Q: The target is the nickel superoxide dismutase of Shewanella.

Target sequence: MLAKILSQIDRRAPFATVAAHCDIPCKIYDPITAQLAVLTMIRMVDLLEELPAFESMSSNQQAQFIRLIAEKEQHGHKVKDEIRVIWGDYIKQPQLDSYPELHELVHSIMLLASKAKQHIDRTITIELLEKVNRFAEIFWLSKGIAVYVATSPYPPTEKLVYPKLES

Starting nanobody, numbered sequentially: QVQLQESGGGLVQAGGSLRLSCAASGTIISDIEMGWYRQAPGKQREWVAGISVIDYKFYADFVKGRFTISRDNAKNTVFLQMNSLKPEDTAVYYCNRRGDDEEGDPSPWGKGTQVTVSS

The two are predicted to dock like this:
């Protein structure tokens, strides 16, 4: 009975079977993974926009185009998965009491991540970064940790929310 | 002490625009999440818009697309640009920080600024 239920859940969300989460609550949550995934999507868009029209591409450029699309798609899934884990496992009633807009924010991230996967559009992907940065801000503030914004030191050189951790 | 002074309200026809200002003293608005609220006669104060420490801007559904929150950290001032105003936007508008964890000290409210939208 339990195995049949788990099997049906697995068939409805097959990408979730790639890495089962810990049998023990891991309690390790950090929005940086989702933030980096969005940066990777922006980088893929930038590289895609450097290529000529598909019909004018060499075979090597066509292969690169396909790889860039696949990487962008994979990282769009990763954004959704990482945000869903924190939202589902870390966010409890105290966080929701302080930030009642959290569920709407997460839902908008899910929709916008799907849209960003489907389009080669830097504006959409930047909007996704803004929402994921807001989620990171809420995450750190909910832990009593102040934040700041800084330009990440790698392409695509966009701004991320960082925690002010004591050294 | 924290003091909040709202201004920029007035009478405007439906479809018109107003820009509200909130000058703060006794606190540094760049360090806190600030918001705009409004209260119509006989109703409870309701949240309108917010701006986070990282300048993420968010809005209540009933004003989305029409209002824009912003701030000038050098002037310690928060703004609300109100476009496409409707008669139902008629209210006294207030600024304040989003919830606080001050021990025993509630966030103060200013006098507000009246916005009246005629049809």
């Amino acid at each position: 009975m339990l195995a049949k239920i788990l099997s049906q859940i697995d068939r409805r969300a097959p990408f979730a079977t790639v890495a089962a989460h810990c049998d023990i609550p891991c309690k390790i949550y950090d929005p940086i993974t989702a933030q980096l995934a969005v940066l990777t999507m922006i980088r893929m868009v930038d590289l895609l926009e450097e290529l000529p029209a598909f019909e004018s591409m060499s075979s090597n450029q066509q292969a690169q185009f396909i790889r860039l699309i696949a990487e962008k798609e994979q990282h769009g899934h990763k954004v959704k998965d990482e945000i869903r884990v924190i939202w589902g496992d870390y966010i409890k009633q105290p966080q929701l009491d302080s930030y009642p807009e959290l569920h709407e924010l997460v839902h908008s991230i899910m929709l916008l991540a799907s849209k960003a996967k489907q389009h080669i559009d830097r504006t959409i992907t930047i909007e996704l970064l803004e929402k994921v940065n807001r989620f990171a801000e809420i995450f750190w503030l909910s832990k009593g940790i102040a934040v700041y914004v800084a330009t990440s030191p790698y392409p695509p050189t966009e701004k991320l929310v960082y925690p002010k951790l004591e050294s | 002490q924290v003091q909040l002074q709202e201004s920029g309200g007035g009478l405007v026809q439906a479809g018109g625009s107003l820009r509200l200002s909130c000058a703060a003293s006794g606190t540094i608005i760049s360090d806190i999440e600030m918001g705009w609220y409004r209260q119509a006669p006989g109703k409870q104060r309701e949240w309108v818009a917010g701006i986070s420490v990282i300048d993420y801007k968010f809005y209540a559904d009933f004003v989305k697309g029409r209002f824009t929150i912003s701030r000038d950290n050098a002037k310690n001032t928060v703004f609300l640009q109100m476009n496409s105003l409707k008669p139902e936007d008629t209210a006294v508008y207030y600024c304040n920080r989003r919830g606080d964890d001050e021990e025993g000290d509630p966030s103060p409210w200013g006098k507000g600024t009246q916005v009246t939208v005629s049809s």

A: All structures and binding effects here are model predictions, not experimental findings.

Q: What does Y56E+F58Y do? In the binder's CDR2, Y56 lies against target E130, K131 and R134, and F58 against target E101 and R134.

A: It is predicted to weaken binding greatly, and the starting design remains the parent. No reliable pose emerges. Glutamate gives up a broad ring and brings negative charge near target E130, but either mutation could be responsible.

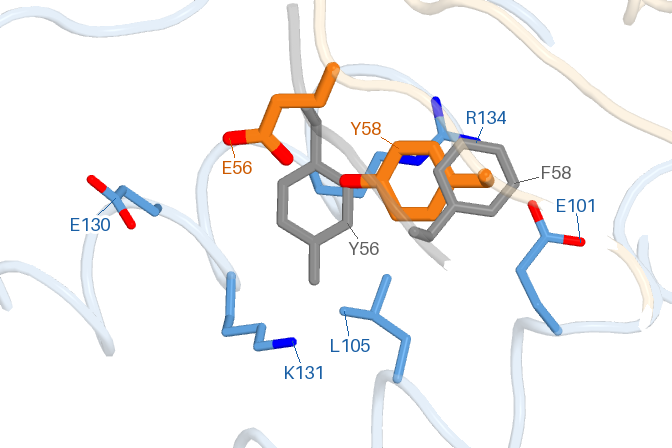
Y56E+F58Y near target E101, E130, K131 and R134, with old side chains gray, new ones orange and target residues blue. Throughout, dashed lines are the polar contacts of just the one model drawn; the text follows the consensus of the predictions, so the two can differ.

Q: How about E33Q+R98Y+D100V? E33 in CDR1 forms a salt bridge with target R134 but sits near the like-charged E101. R98 in CDR3 does the reverse, and also touches target Y99 and hydrogen-bonds to the S98 backbone. Binder D100 has no steady contact.

A: This mutant is predicted to strengthen binding and becomes the parent. Q33 hydrogen-bonds to target Y99 and R134 and touches L141. Y98 rests against target Y99 and E101, hydrogen-bonding to the latter, while V100 makes no lasting contact. Neutral polar groups may suit this mixed-charge patch because they bond without repelling either charge, though no mutation can be credited alone.

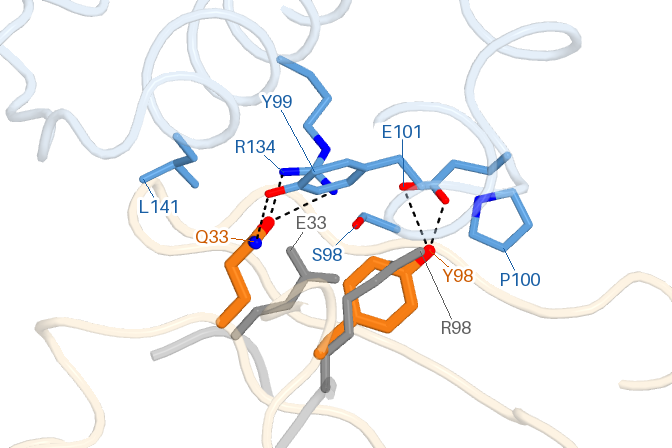
R98Y and E33Q near target S98, Y99, E101, R134 and L141.

Q: And V53L? This CDR2 valine touches target V147, and its backbone hydrogen-bonds to target E137.

A: Predicted binding is essentially unchanged, so the parent stays. L53 keeps the backbone bond and touches target L141 instead of V147, while binder Y56 picks up target K131. Trading one hydrophobic neighbor for another probably gains little.

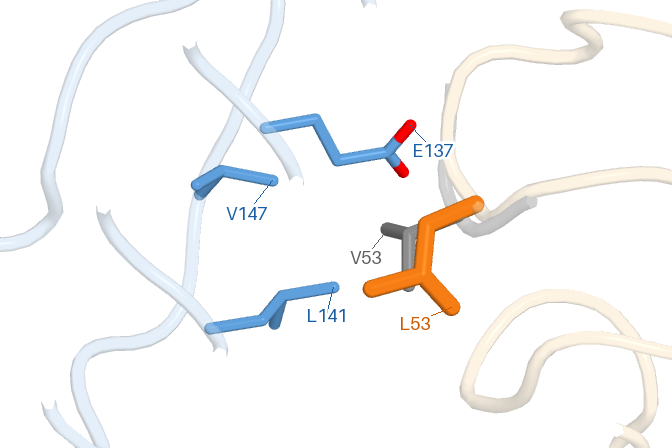
V53L beside target E137, L141 and V147.

Q: What happens with F58K+G99T+D101E? F58 contacts target E101 and R134. In CDR3, G99 only grazes target S98 and Y99, and D101 has no steady partner.

A: The model predicts much weaker binding and cannot place the nanobody with confidence. Lysine may be repelled by target R134, or threonine may restrict a loop that glycine leaves flexible. The mutant is dropped.

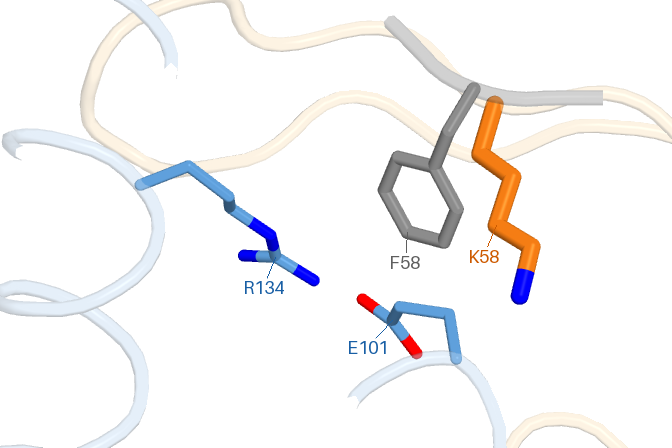
F58K beside target E101 and R134.

Q: Q33R+I54Y? Q33 hydrogen-bonds to target Y99 and R134 and touches L141. I54 in CDR2 nestles among target N133, E137, V149 and V161, with a backbone bond to E137.

A: The pair is predicted to weaken binding sharply and is set aside. With no dependable pose, the cause is a guess: arginine brings positive charge toward target R134, and tyrosine may be too large for the isoleucine's niche.

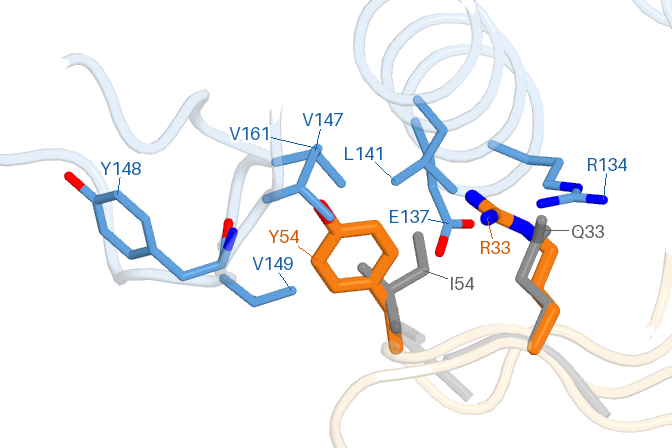
I54Y and Q33R, overlaid on the parent's pose, near target R134, E137, L141, V149 and V161.

Q: What about V53I+I54Y+Y98F? V53 and I54 both bond to target E137 through their backbones, with side chains against target V147 and the V149/V161 patch respectively. Y98 touches target Y99 and hydrogen-bonds to E101.

A: Much weaker binding is predicted, and the parent holds. The binding mode is unresolved. I54Y recurs, which casts suspicion on it, but phenylalanine also lacks the hydroxyl that can bond to target E101.

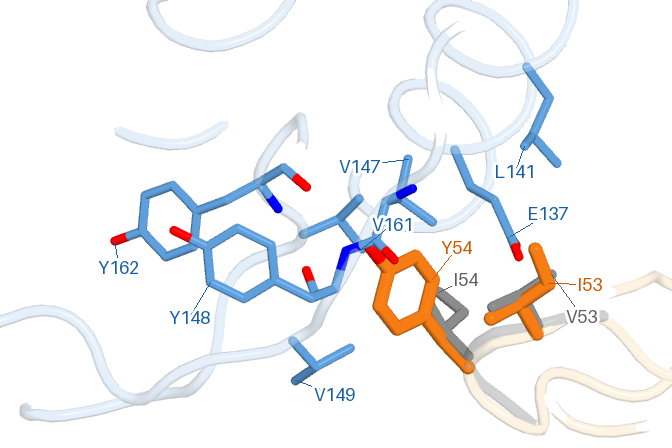
I54Y and V53I, overlaid on the parent's pose, near target E137, V147, V149 and V161.

Q: How does S52G+G99L fare? S52 in CDR2 touches target R134 and hydrogen-bonds to E137, while binder G99 brushes target S98 and Y99.

A: It is predicted to weaken binding severely and is discarded. No trustworthy complex forms in the model. Losing the serine hydroxyl could cost the bond to target E137, and leucine could distort CDR3.

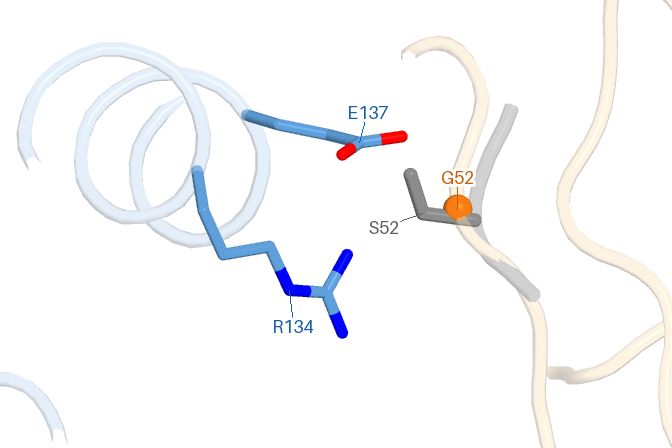
S52G beside target R134 and E137.

Q: And V53L+Y56T+F58L? V53 meets target E137 and V147, Y56 meets target E130 and R134, and F58 meets target E101 and R134.

A: Predicted binding is far weaker, leaving the parent in place. The pose is uncertain. Since V53L alone is neutral, the likelier cause lies at binder position 56 or 58, which both lose a ring beside target R134.

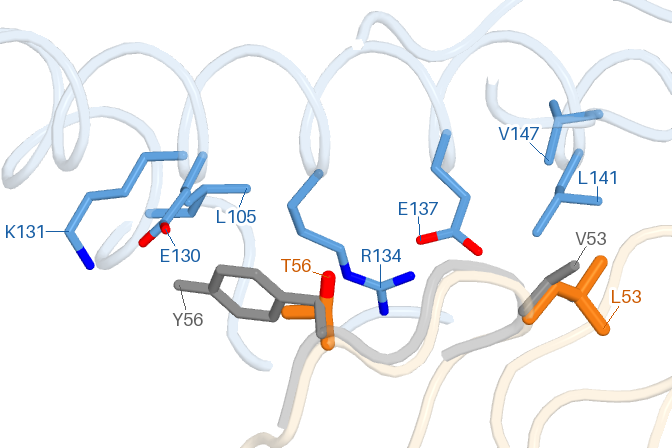
Y56T and V53L near target E130, K131, R134, E137 and V147.

Q: What does D101L+S107A do? Neither of these CDR3 residues has a steady target contact.

A: Together they are predicted to strengthen binding, and both are carried forward. L101 reaches target P94, S98 and S142, and binder V100 gains a backbone hydrogen bond to target S98. A107 stays unengaged. Leucine is easier to bury than charged aspartate, so it is the plausible contributor, although it is not tested alone.

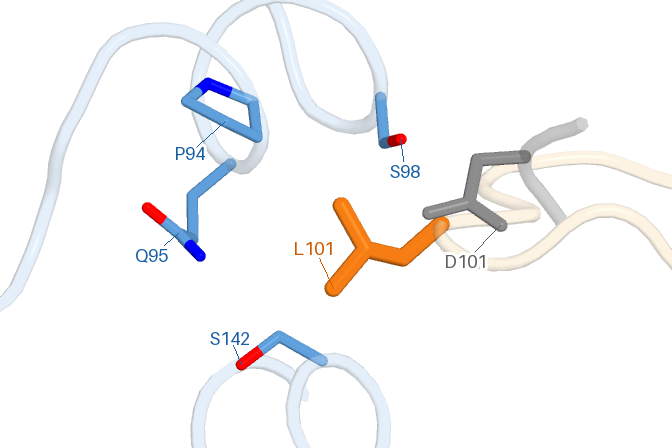
D101L near target P94, Q95, S98 and S142.

Q: S52Y+I54R+F58H? S52 contacts target R134 and E137, I54 sits among target N133, E137, V149 and V161, and F58 lies against target E101 and R134.

A: This mutant is predicted to weaken binding greatly and is not kept. It has no convincing pose. Tyrosine may crowd the serine's site, and arginine puts a charge against the target's valines, but the effects cannot be separated.

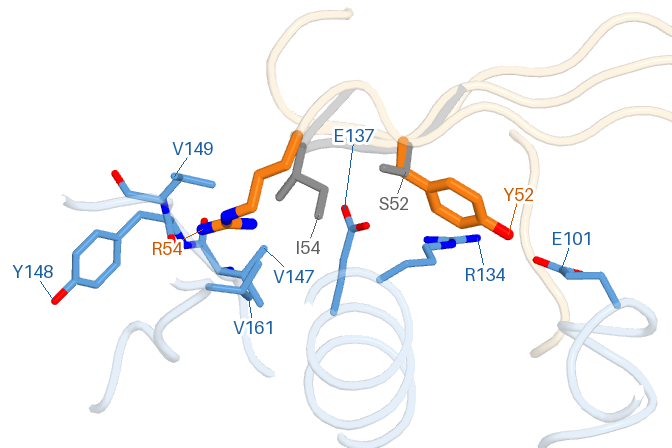
I54R and S52Y, overlaid on the parent's pose, near target R134, E137, V149 and V161.

Q: What about F58Y alone, where the phenylalanine rests against target E101 and R134?

A: A large weakening of binding is predicted, so the parent stays. Y58 keeps those neighbors and adds a hydrogen bond to target R134. However, binder V100 loses its backbone bond to target S98, and binder L101 leaves target S142. The hydroxyl may shift the nanobody at CDR3's expense, so a new hydrogen bond need not be a net gain.

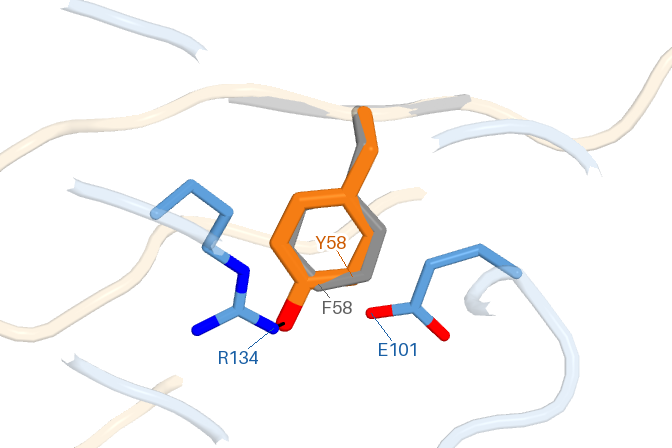
F58Y beside target E101 and R134.

Q: And F58K alone, at that same spot by target E101 and R134?

A: It is predicted to weaken binding heavily and is rejected. The model settles on no clear pose. Lysine could in principle pair with target E101, but its long, charged side chain may fit poorly so near target R134.

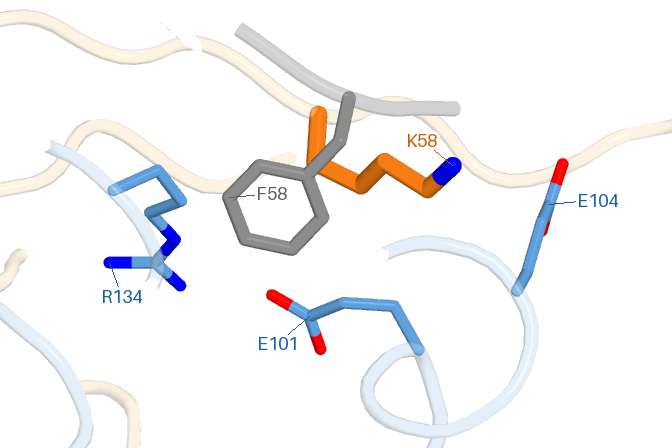
F58K near target E101, E104 and R134.

Q: How about G99F? In the current parent, this glycine's backbone hydrogen-bonds to target Y99.

A: Binding is predicted to weaken, and the glycine is retained. F99 finds no steady partner. Binder Y98 and V100 gain contacts with target S98, but binder S52 loses target R134 and I54 loses its backbone bond to target E137. Binder D61 also moves off the like-charged target E104. A bulky side chain probably reshapes CDR3 and unsettles CDR2's fit.

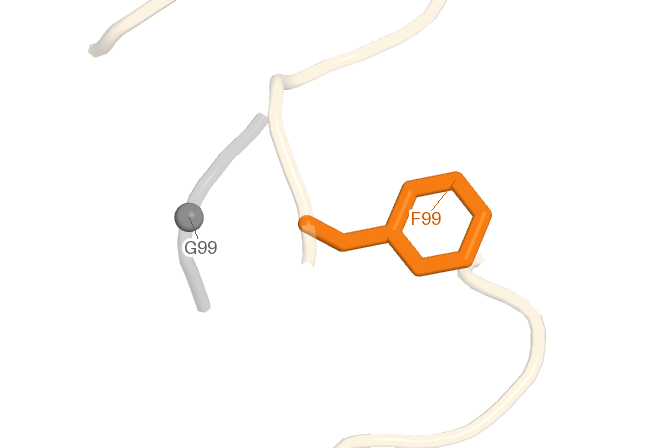
G99F, with the parent overlaid on the mutant's pose and no target residue near enough to draw.

Q: What comes of Y56F+Y98R? Y56 leans on target R134, while Y98 touches target Y99 and hydrogen-bonds to E101.

A: The prediction is far weaker binding, and the parent stands. No pose is well supported. Arginine restores a positive charge near target R134, which may hurt, though the hydroxyl lost from binder position 56 could matter too.

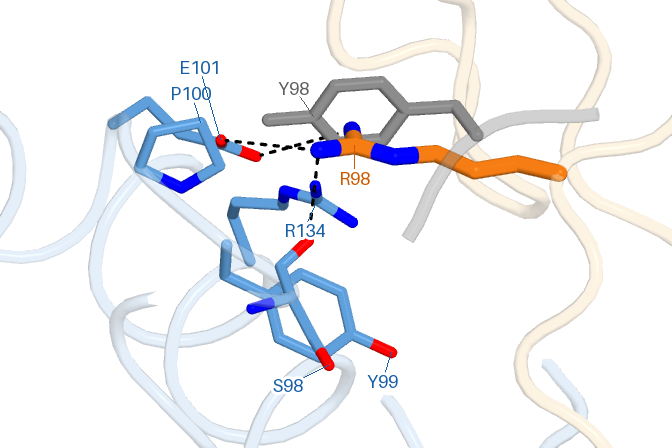
Y98R near target S98, Y99, E101 and R134.

Q: Q33F+I54L? Q33 bonds to target Y99 and R134 beside L141, and I54 fits against target N133, E137, V149 and V161.

A: These are predicted to weaken binding drastically, and neither is kept. The nanobody's placement is unclear. Phenylalanine cannot make glutamine's hydrogen bonds, and leucine branches differently from isoleucine, so either may spoil the fit.

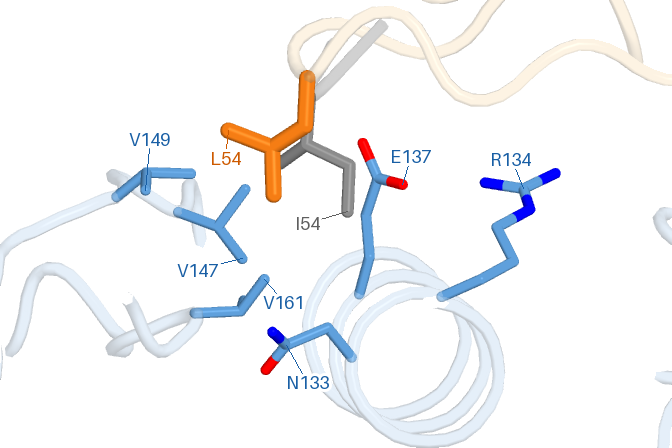
I54L, overlaid on the parent's pose, near target N133, E137, V149 and V161.

Q: What about F58Y+L101M? F58 touches target E101 and R134, and binder L101 touches target P94, S98 and S142.

A: Predicted binding weakens greatly, so the parent is unchanged. Y58 again hydrogen-bonds to target R134, while M101 merely skims target L141. Binder Y98 gains target P100, but S52 and V53 lose target R134 and V147 respectively. F58Y is damaging by itself, so methionine's share is unclear.

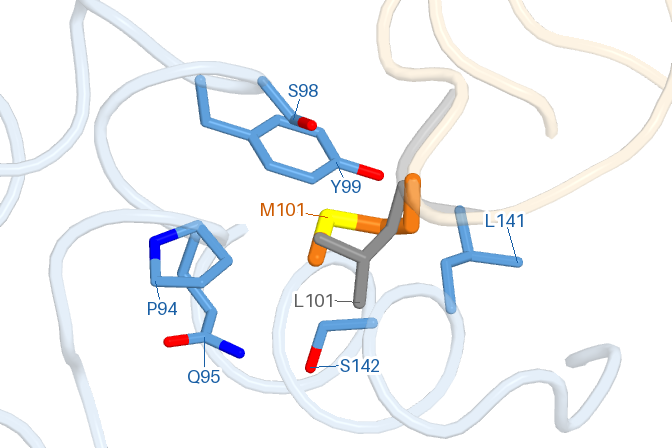
L101M near target P94, S98, L141 and S142.

Q: And F58S, again replacing the ring that lies against target E101 and R134?

A: It is predicted to strengthen binding and becomes the parent. S58 touches only target E101, while the binder's framework W47 now meets target P100 and E101. Binder Y98 gains a hydrogen bond to target R134 but no longer nestles against target Y99 and E101, and binder V100 loses its bond to target S98. A small side chain probably makes room for W47 to approach, which tyrosine and lysine would not.

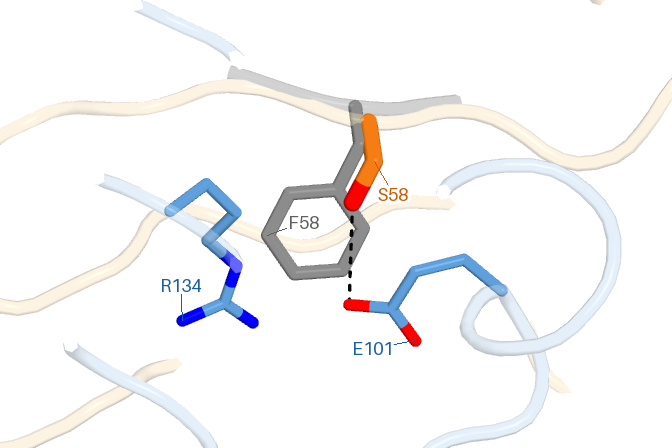
F58S beside target E101 and R134.

Q: Which design is best overall?

A: The one carrying E33Q+F58S+R98Y+D100V+D101L+S107A. It has a confidently modelled interface and is predicted to bind far more strongly than the start.

Its sequence: QVQLQESGGGLVQAGGSLRLSCAASGTIISDIQMGWYRQAPGKQREWVAGISVIDYKSYADFVKGRFTISRDNAKNTVFLQMNSLKPEDTAVYYCNRYGVLEEGDPAPWGKGTQVTVSS

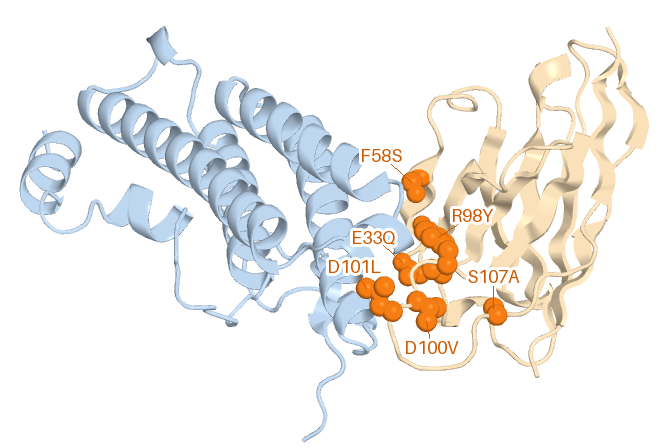
The final complex, with the target pale blue, the binder pale orange and side chains that differ from the start as orange spheres.

Q: What does this target want from a binder?

A: The predictions favor neutral hydrogen-bonding side chains around target Y99, E101 and R134, as binder Q33 and Y98 provide. They favor a small residue at binder position 58, with W47 against target P100 and E101.

In CDR2, the best design keeps S52 and the backbones of V53 and I54 bonded to target E137, hydrophobic I54 against target V149 and V161, and aromatic Y56 by target K131 and R134. Positions 52, 54 and 56 change only in combinations, so their individual needs are inferred, while position 53 tolerates leucine. Framework K64 retains a salt bridge with target E104.

In CDR3, the predictions favor glycine at 99 and, more tentatively, leucine at 101 against target P94, Q95 and S98. They argue against tyrosine or lysine at binder position 58, bulk at 99 and, less certainly, large residues at 54 or added positive charge facing target R134.